Substitutions in a nanobody designed against a DUF3303 domain-containing protein

The starting design was a 124-residue nanobody (VHH) modelled against a DUF3303 domain-containing protein from Methanosarcinaceae, whose sequence here may represent a single domain. All structures and outcomes are computational predictions, and none has been tested experimentally.

Target: MLFLDISTWDPAERDKVMEHFKKLEVPDGIDIINQWIDLSGNRYFVLYEAESAEAYGAFNLPWTDICIIDSVPVMEAAEFMQLLPKYK

Starting design: QVQLVESGGGLVQTGDSLRLSCAASGRTFSLKSMGWFRQAPGKERELVAAIGIVFGNTYYADFAKGRFTISRDNAKNMLYLRMSSLKPEDTAVYYCAAGERIRNPYKPESYDYWGQGTQVTVSS

Folding the sequences together gives this model.
């Protein structure tokens, strides 16, 4: 399943967050497609696939003590347009 | 396409130091991760060290911690592995690897491109 996560941290925590990035762990079942840093500051965007709830948790839970994560399940728009008619 | 070419292997003695180099060419702007793997005869290919291109985060196999250092020169598209305190058990073919995705760095399947390898032989 494809996710777009928006991680937001308090400005006072920026240096701790940067240290956390230096120790980034990517567990089995996680595939990071792309990532961006907010130029206005204090946010990180990551597009990734997670194969299971356990992989999702292993990837995100280590950050939950320093960031607030808004995690959004997403699909390519073209693929969504083929999916929608099946559930009407 | 990305091509990886290793150099710096050779025959050394126990306790010696050696620096491996990997030159990346082609569409290198798409790379997100790089690493060094090794394979001894009859054994599986195993991670030595890996580095994330964006944050510079490093990962080491237990046997490499304290002895080996991975580094990257972004301007030259060069990956390095400095190996010190070499032991006979470090004898292997060393491979440079690179990936366009960020996955578990310890797994060979996380990498899309591989070099031909360079032999390191450590005599007792």
């Amino acid at each position: 399943m494809l996710f777009l996560d928006i991680s937001t941290w308090d400005p006072a925590e920026r240096d701790k967050v940067m240290e956390h990035f230096k120790k980034l762990e990517v567990p089995d079942g996680i595939d990071i497609i792309n990532q961006w840093i907010d130029l206005s500051g204090n946010r990180y965007f990551v597009l990734y696939e997670a194969e299971s709830a356990e992989a999702y948790g292993a990837f995100n839970l280590p950050w939950t003590d320093i960031c607030i994560i808004d995690s959004v399940p997403v699909m390519e728009a073209a693929e969504f347009m083929q999916l929608l008619p099946k559930y009407k | 396409q990305v091509q990886l070419v290793e150099s710096g292997g050779g025959l050394v003695q126990t306790g010696d130091s050696l620096r491996l180099s990997c030159a990346a060419s082609g569409r290198t702007f798409s790379l997100k991760s790089m690493g060094w793997f090794r394979q001894a005869p009859g054994k599986e290919r195993e991670l030595v060290a890996a580095i994330g291109i964006v944050f510079g985060n490093t990962y080491y196999a237990d046997f490499a911690k304290g002895r080996f250092t991975i580094s990257r020169d972004n301007a030259k598209n060069m990956l390095y592995l400095r190996m010190s305190s070499l032991k006979p058990e470090d004898t292997a073919v060393y491979y440079c690897a690179a990936g366009e995705r960020i996955r578990n760095p310890y797994k060979p399947e996380s990498y899309d491109y591989w070099g031909q390898g360079t032999q390191v032989t450590v005599s007792s």

Residues are numbered sequentially along each chain, not by an antibody scheme. In CDR2, F55 lay against target F21, I37 and Y44, N57 against K22 in a target helix, and Y59 against loop residue L24, also hydrogen-bonding to its backbone. CDR3 followed a target strand, where I102 contacted target I32 and shared a backbone hydrogen bond with it. Binder R101 and R103 formed salt bridges with target D31, R101 also met target I33, and binder N104 hydrogen-bonded to target D28. Each candidate was made from, and compared with, the best design at that point, called the working design.

1. I102→D, in CDR3, ranked worse and was not kept. The isoleucine had rested against target I32, whereas the aspartate candidate could not be placed reliably on the target. A charged carboxylate is probably a poor partner for this hydrophobic part of the strand.

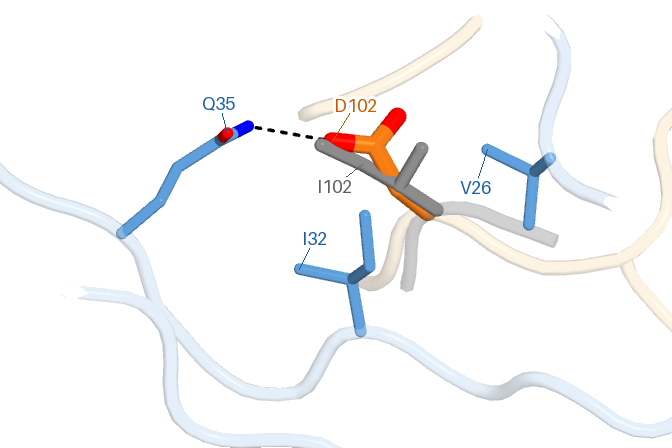
Binder I102→D near target V26, I32 and Q35, with the old side chain gray, the new one orange and target residues blue. The close-ups each come from a single predicted structure, whose polar contacts are dashed; the text counts only contacts that most of the models share.

2. F55→I in CDR2, with N104→E and K107→R in CDR3, gave a predicted loss and was discarded. The original residues had supplied, respectively, an aromatic contact with target F21, I37 and Y44, a hydrogen bond to target D28, and a marginal contact with D28. The new binding geometry was uncertain. Losing the ring or placing glutamate near aspartate could have been costly, but the effects were not separated.

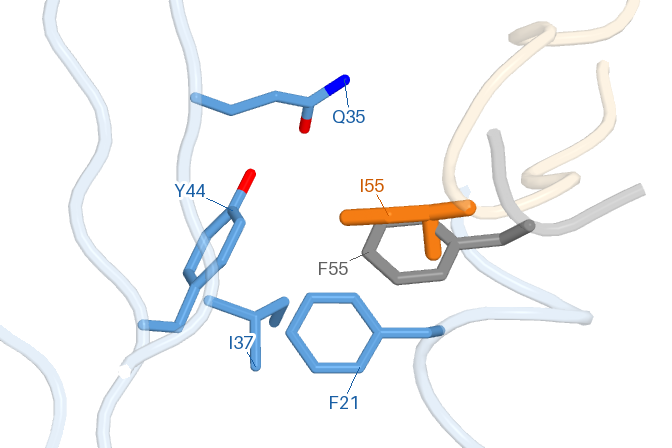
Binder F55→I with target F21, Q35, I37 and Y44.

3. V54→A, in CDR2, was predicted to boost binding greatly and became the working design. Both side chains only grazed target Q35, but binder K32 now reached target N34 and binder F55 reached Q35. The smaller residue may have let its neighbors settle closer to the strand.

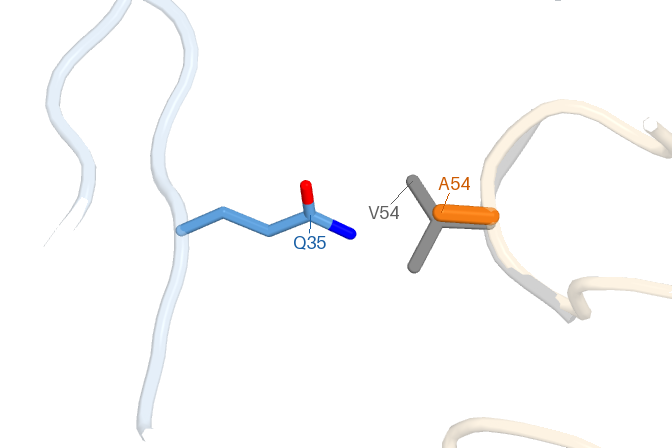
Binder V54→A beside target Q35.

4. With A54→L, predicted affinity fell sharply, and alanine was retained. Leucine made fuller contact with target Q35, yet the contacts from binder K32 to N34 and binder F55 to Q35 disappeared. The order of alanine, then valine, then leucine suggested that bulk here holds the surrounding residues away from the target.

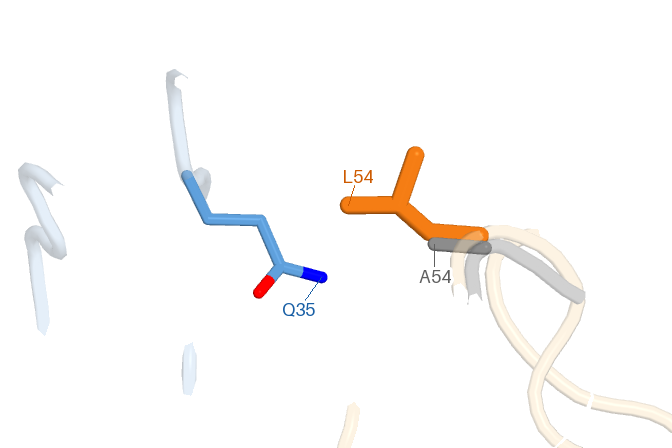
Binder A54→L beside target Q35.

5. I102→N ranked far worse and was rejected. Asparagine preserved both the backbone hydrogen bond and the contact with target I32. Binder F55 and N57 gained interactions with target L24, while binder K32 lost target N34. These shifts did not readily explain so large a loss, but together with the aspartate result they implied that position 102 favors a nonpolar side chain.

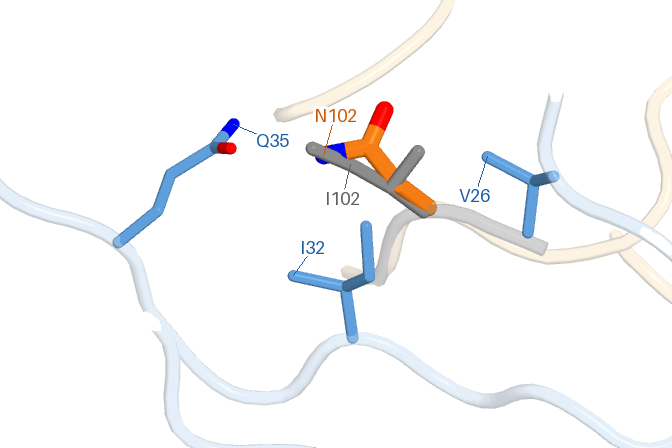
Binder I102→N near target V26, I32 and Q35.

6. K107→R, tested alone, produced a predicted gain and was carried forward. Lysine had formed a salt bridge with target D28 in the working design, and arginine did likewise. Its broad guanidinium group may engage the carboxylate more favorably, although the contacts themselves showed no difference.

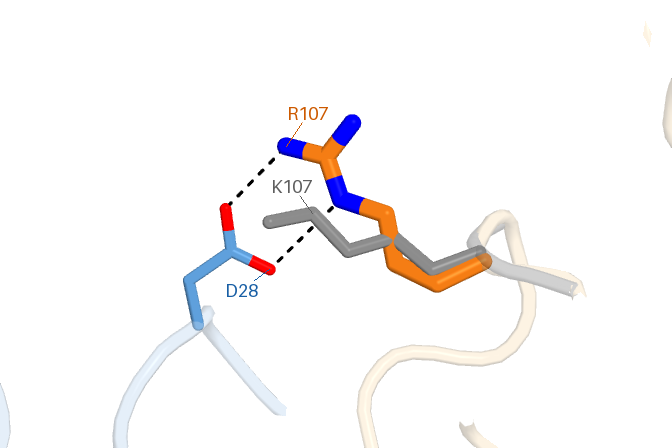
Binder K107→R with target D28.

7. I53→L, in CDR2, left predicted binding essentially unchanged and was not adopted. Neither residue engaged the target consistently, so exchanging similar hydrophobic side chains probably mattered little.

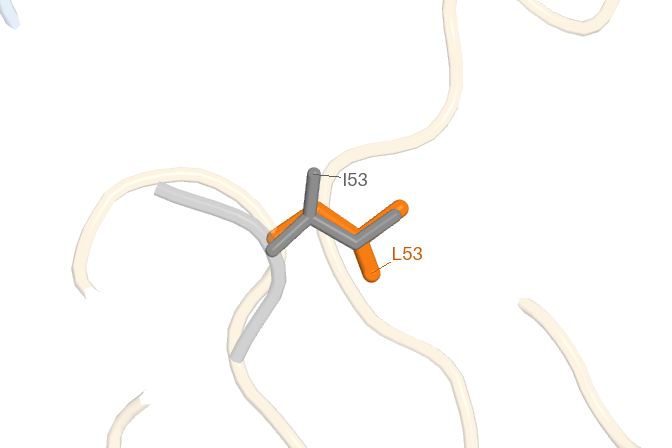
Binder I53→L, with no target residue near enough to draw.

8. R103→M, in CDR3, was predicted to diminish binding, so arginine stayed. Methionine still lay against target D31 but could not form the salt bridge. The positive charge therefore appeared to contribute something that a long neutral side chain could not replace.

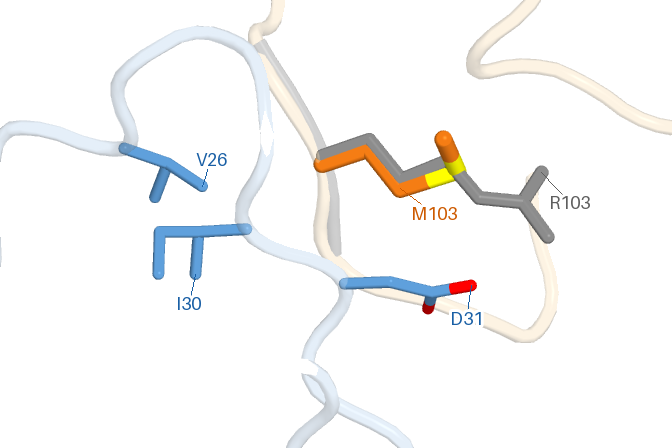
Binder R103→M near target V26, I30 and D31.

9. The candidate combining N57→H, Y59→M and R107→V was predicted to bind much worse and was dropped. The replaced residues had contacted target K22, hydrogen-bonded to the L24 backbone and paired with D28, respectively. No dependable arrangement emerged afterward. Methionine lacks the tyrosine hydroxyl and valine cannot form a salt bridge, but the loss could not be assigned to one substitution.

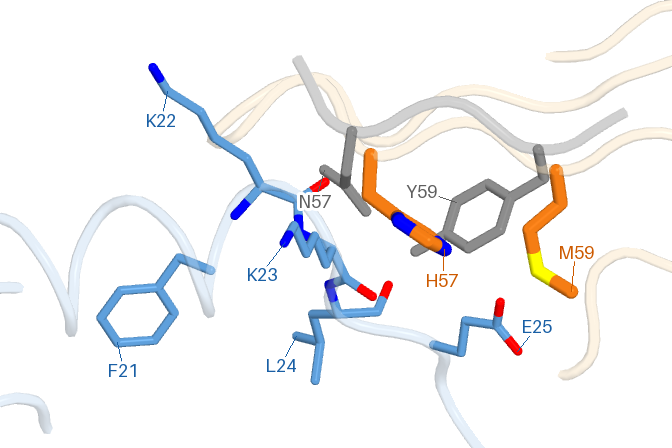
Binder N57→H and Y59→M near target F21, K22, K23, L24 and E25.

10. S30→N, in CDR1, ranked about level with the working design, which was left as it was. Both small polar residues lacked a persistent target contact, consistent with a position outside the interface.

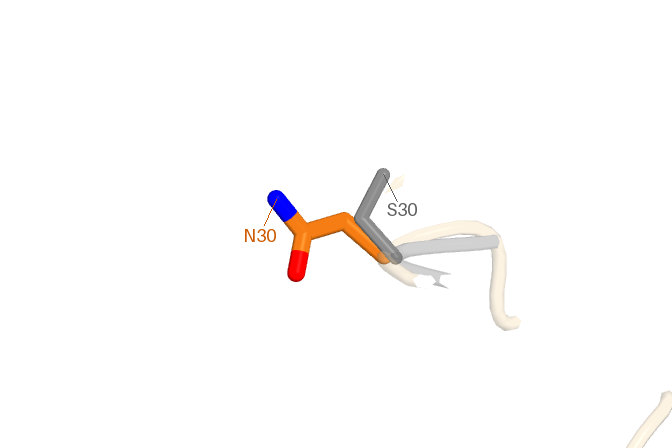
Binder S30→N, with no target residue within drawing range.

11. N57→T, T58→L and R101→Y together gave a large predicted loss and were not retained. T57 kept the contact with target K22, added K23 and hydrogen-bonded to the F21 backbone, while position 58 still only brushed K22. Y101, however, gave up arginine's salt bridge with target D31 and its close contact with I33, merely skimming target I32 and I33. This weakened hold on the strand was a plausible cause, though it was not tested alone.

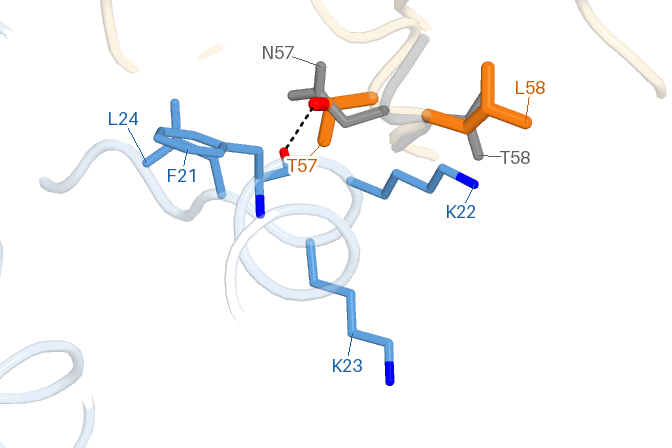
Binder N57→T and T58→L near target F21, K22, K23 and L24.

12. K32→D in CDR1, with F55→M and Y59→H in CDR2, ranked much worse and was set aside. The original residues had met target N34, F21 and the L24 backbone, respectively, and the candidate's position on the target was unresolved. The charge reversal or either aromatic replacement might have been responsible.

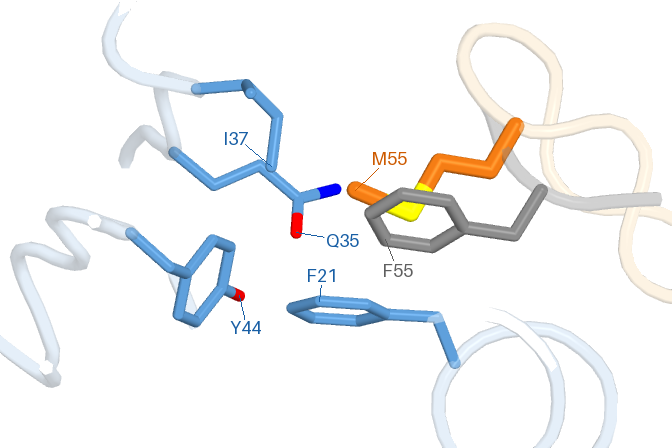
Binder F55→M with target F21, Q35, I37 and Y44.

13. With F29→D, G52→Y and Y59→F, predicted affinity rose, and all three entered the working design. Glycine 52 had made no lasting contact, whereas tyrosine lay against target V26 and hydrogen-bonded to its backbone. F59 gave up the hydrogen bond to target L24 but contacted L24 and E25, and binder N57 gained hydrogen bonds to the backbones of target F21, K22 and L24. Position 29, in CDR1, remained disengaged. A closer fit of CDR2 to the helix end and adjoining loop probably underlay the gain, although no substitution could be credited individually.

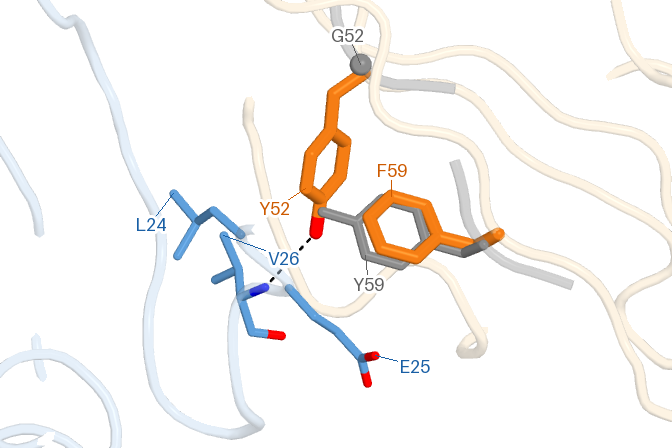
Binder Y59→F and G52→Y with target L24, E25 and V26.

14. F55→L, F59→L and R103→K were jointly predicted to diminish binding substantially and were rejected. L55 kept target F21 but lost I37, and L59 kept target E25 but lost L24. K103 touched target D31 without a salt bridge, and binder N57 lost its hydrogen bond to the K22 backbone. Each exchange was chemically conservative, yet the shorter side chains apparently lacked the reach or shape of the originals.

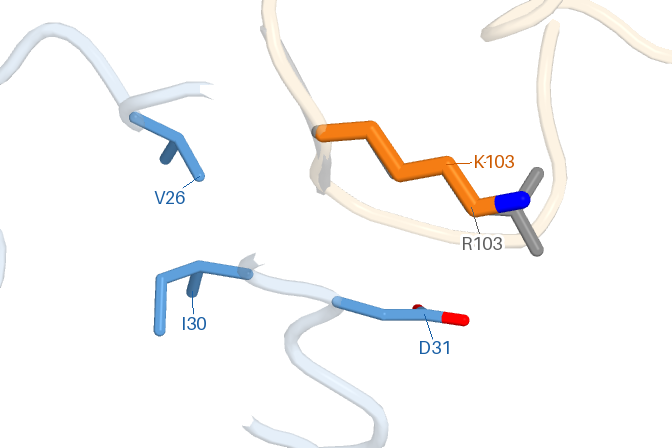
Binder R103→K near target V26, I30 and D31.

15. A54→V, G99→A and R107→K ranked worse, leaving the working design in place. V54, like alanine, scarcely met target Q35, position 99 in CDR3 stayed uninvolved, and K107 lay against target D28 with the salt bridge intact. The contacts offered little explanation, but two of the substitutions reversed earlier predicted gains.

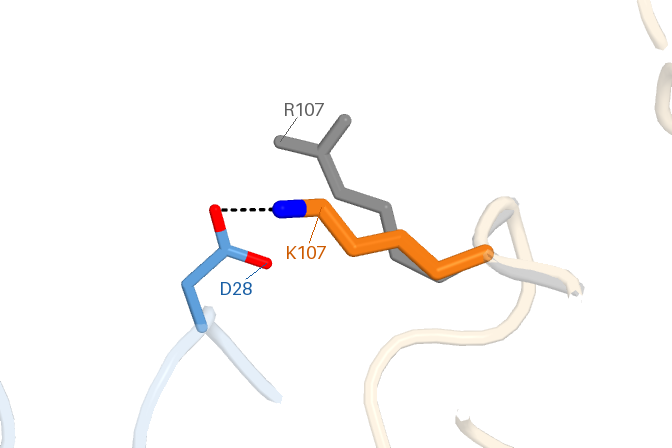
Binder R107→K with target D28.

16. The candidate carrying S33→A, Y52→F and E100→D was predicted to bind far worse and was discarded. F52 still rested on target V26 but lost the hydrogen bond to its backbone. Binder P105 lost target E25, while binder F55 gained target Y44. Binder positions 33 and 100 had no stable target contact before or after. The missing hydroxyl was the most direct explanation, though indirect effects of the other substitutions remained possible.

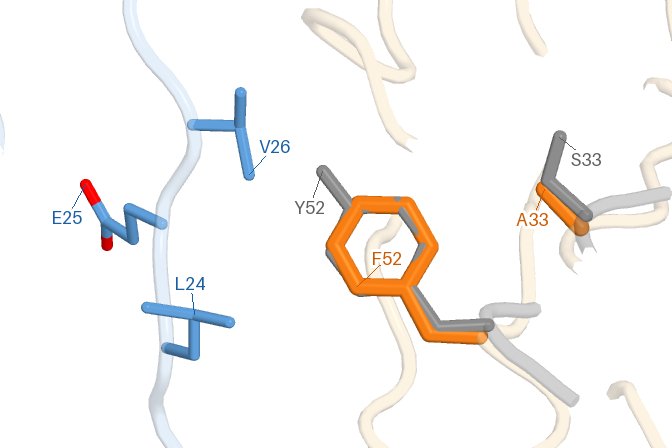
Binder Y52→F and S33→A near target L24, E25 and V26.

The best design overall was candidate 13, which carried F29→D, G52→Y, V54→A, Y59→F and K107→R. It ranked far better than the starting design, and its interface was predicted with confidence.

Final design: QVQLVESGGGLVQTGDSLRLSCAASGRTDSLKSMGWFRQAPGKERELVAAIYIAFGNTFYADFAKGRFTISRDNAKNMLYLRMSSLKPEDTAVYYCAAGERIRNPYRPESYDYWGQGTQVTVSS

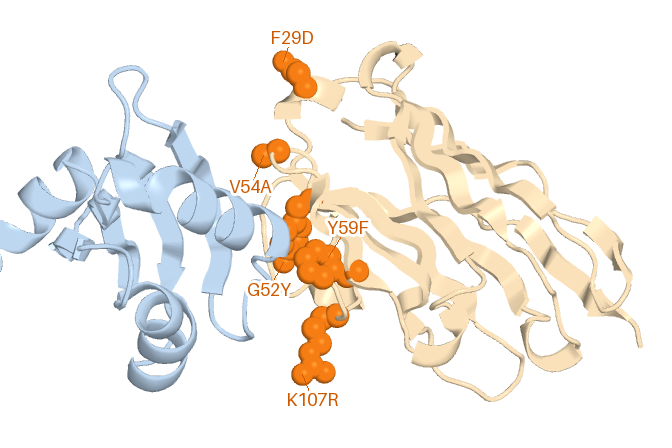
The final complex, with the target pale blue, the binder pale orange and side chains that differ from the start as orange spheres.

Against this target, the predictions favored a CDR3 with nonpolar I102 beside target I32, arginines at 101 and 103 for target D31, and R107 and N104 for target D28. In CDR2, they favored a small residue at 54 and aromatic rings at 55, against target F21 and I37, and at 59, against target L24 and E25. Polar groups on Y52 and N57 suited the target backbone at V26 and at F21, K22 and L24. Support was most direct for positions 54, 102, 103 and 107, which were varied singly. The predictions argued against bulk at 54, polar or acidic residues at 102 and loss of the arginines, and, less certainly, against removing the rings at 55 and 59 or the hydroxyl at 52.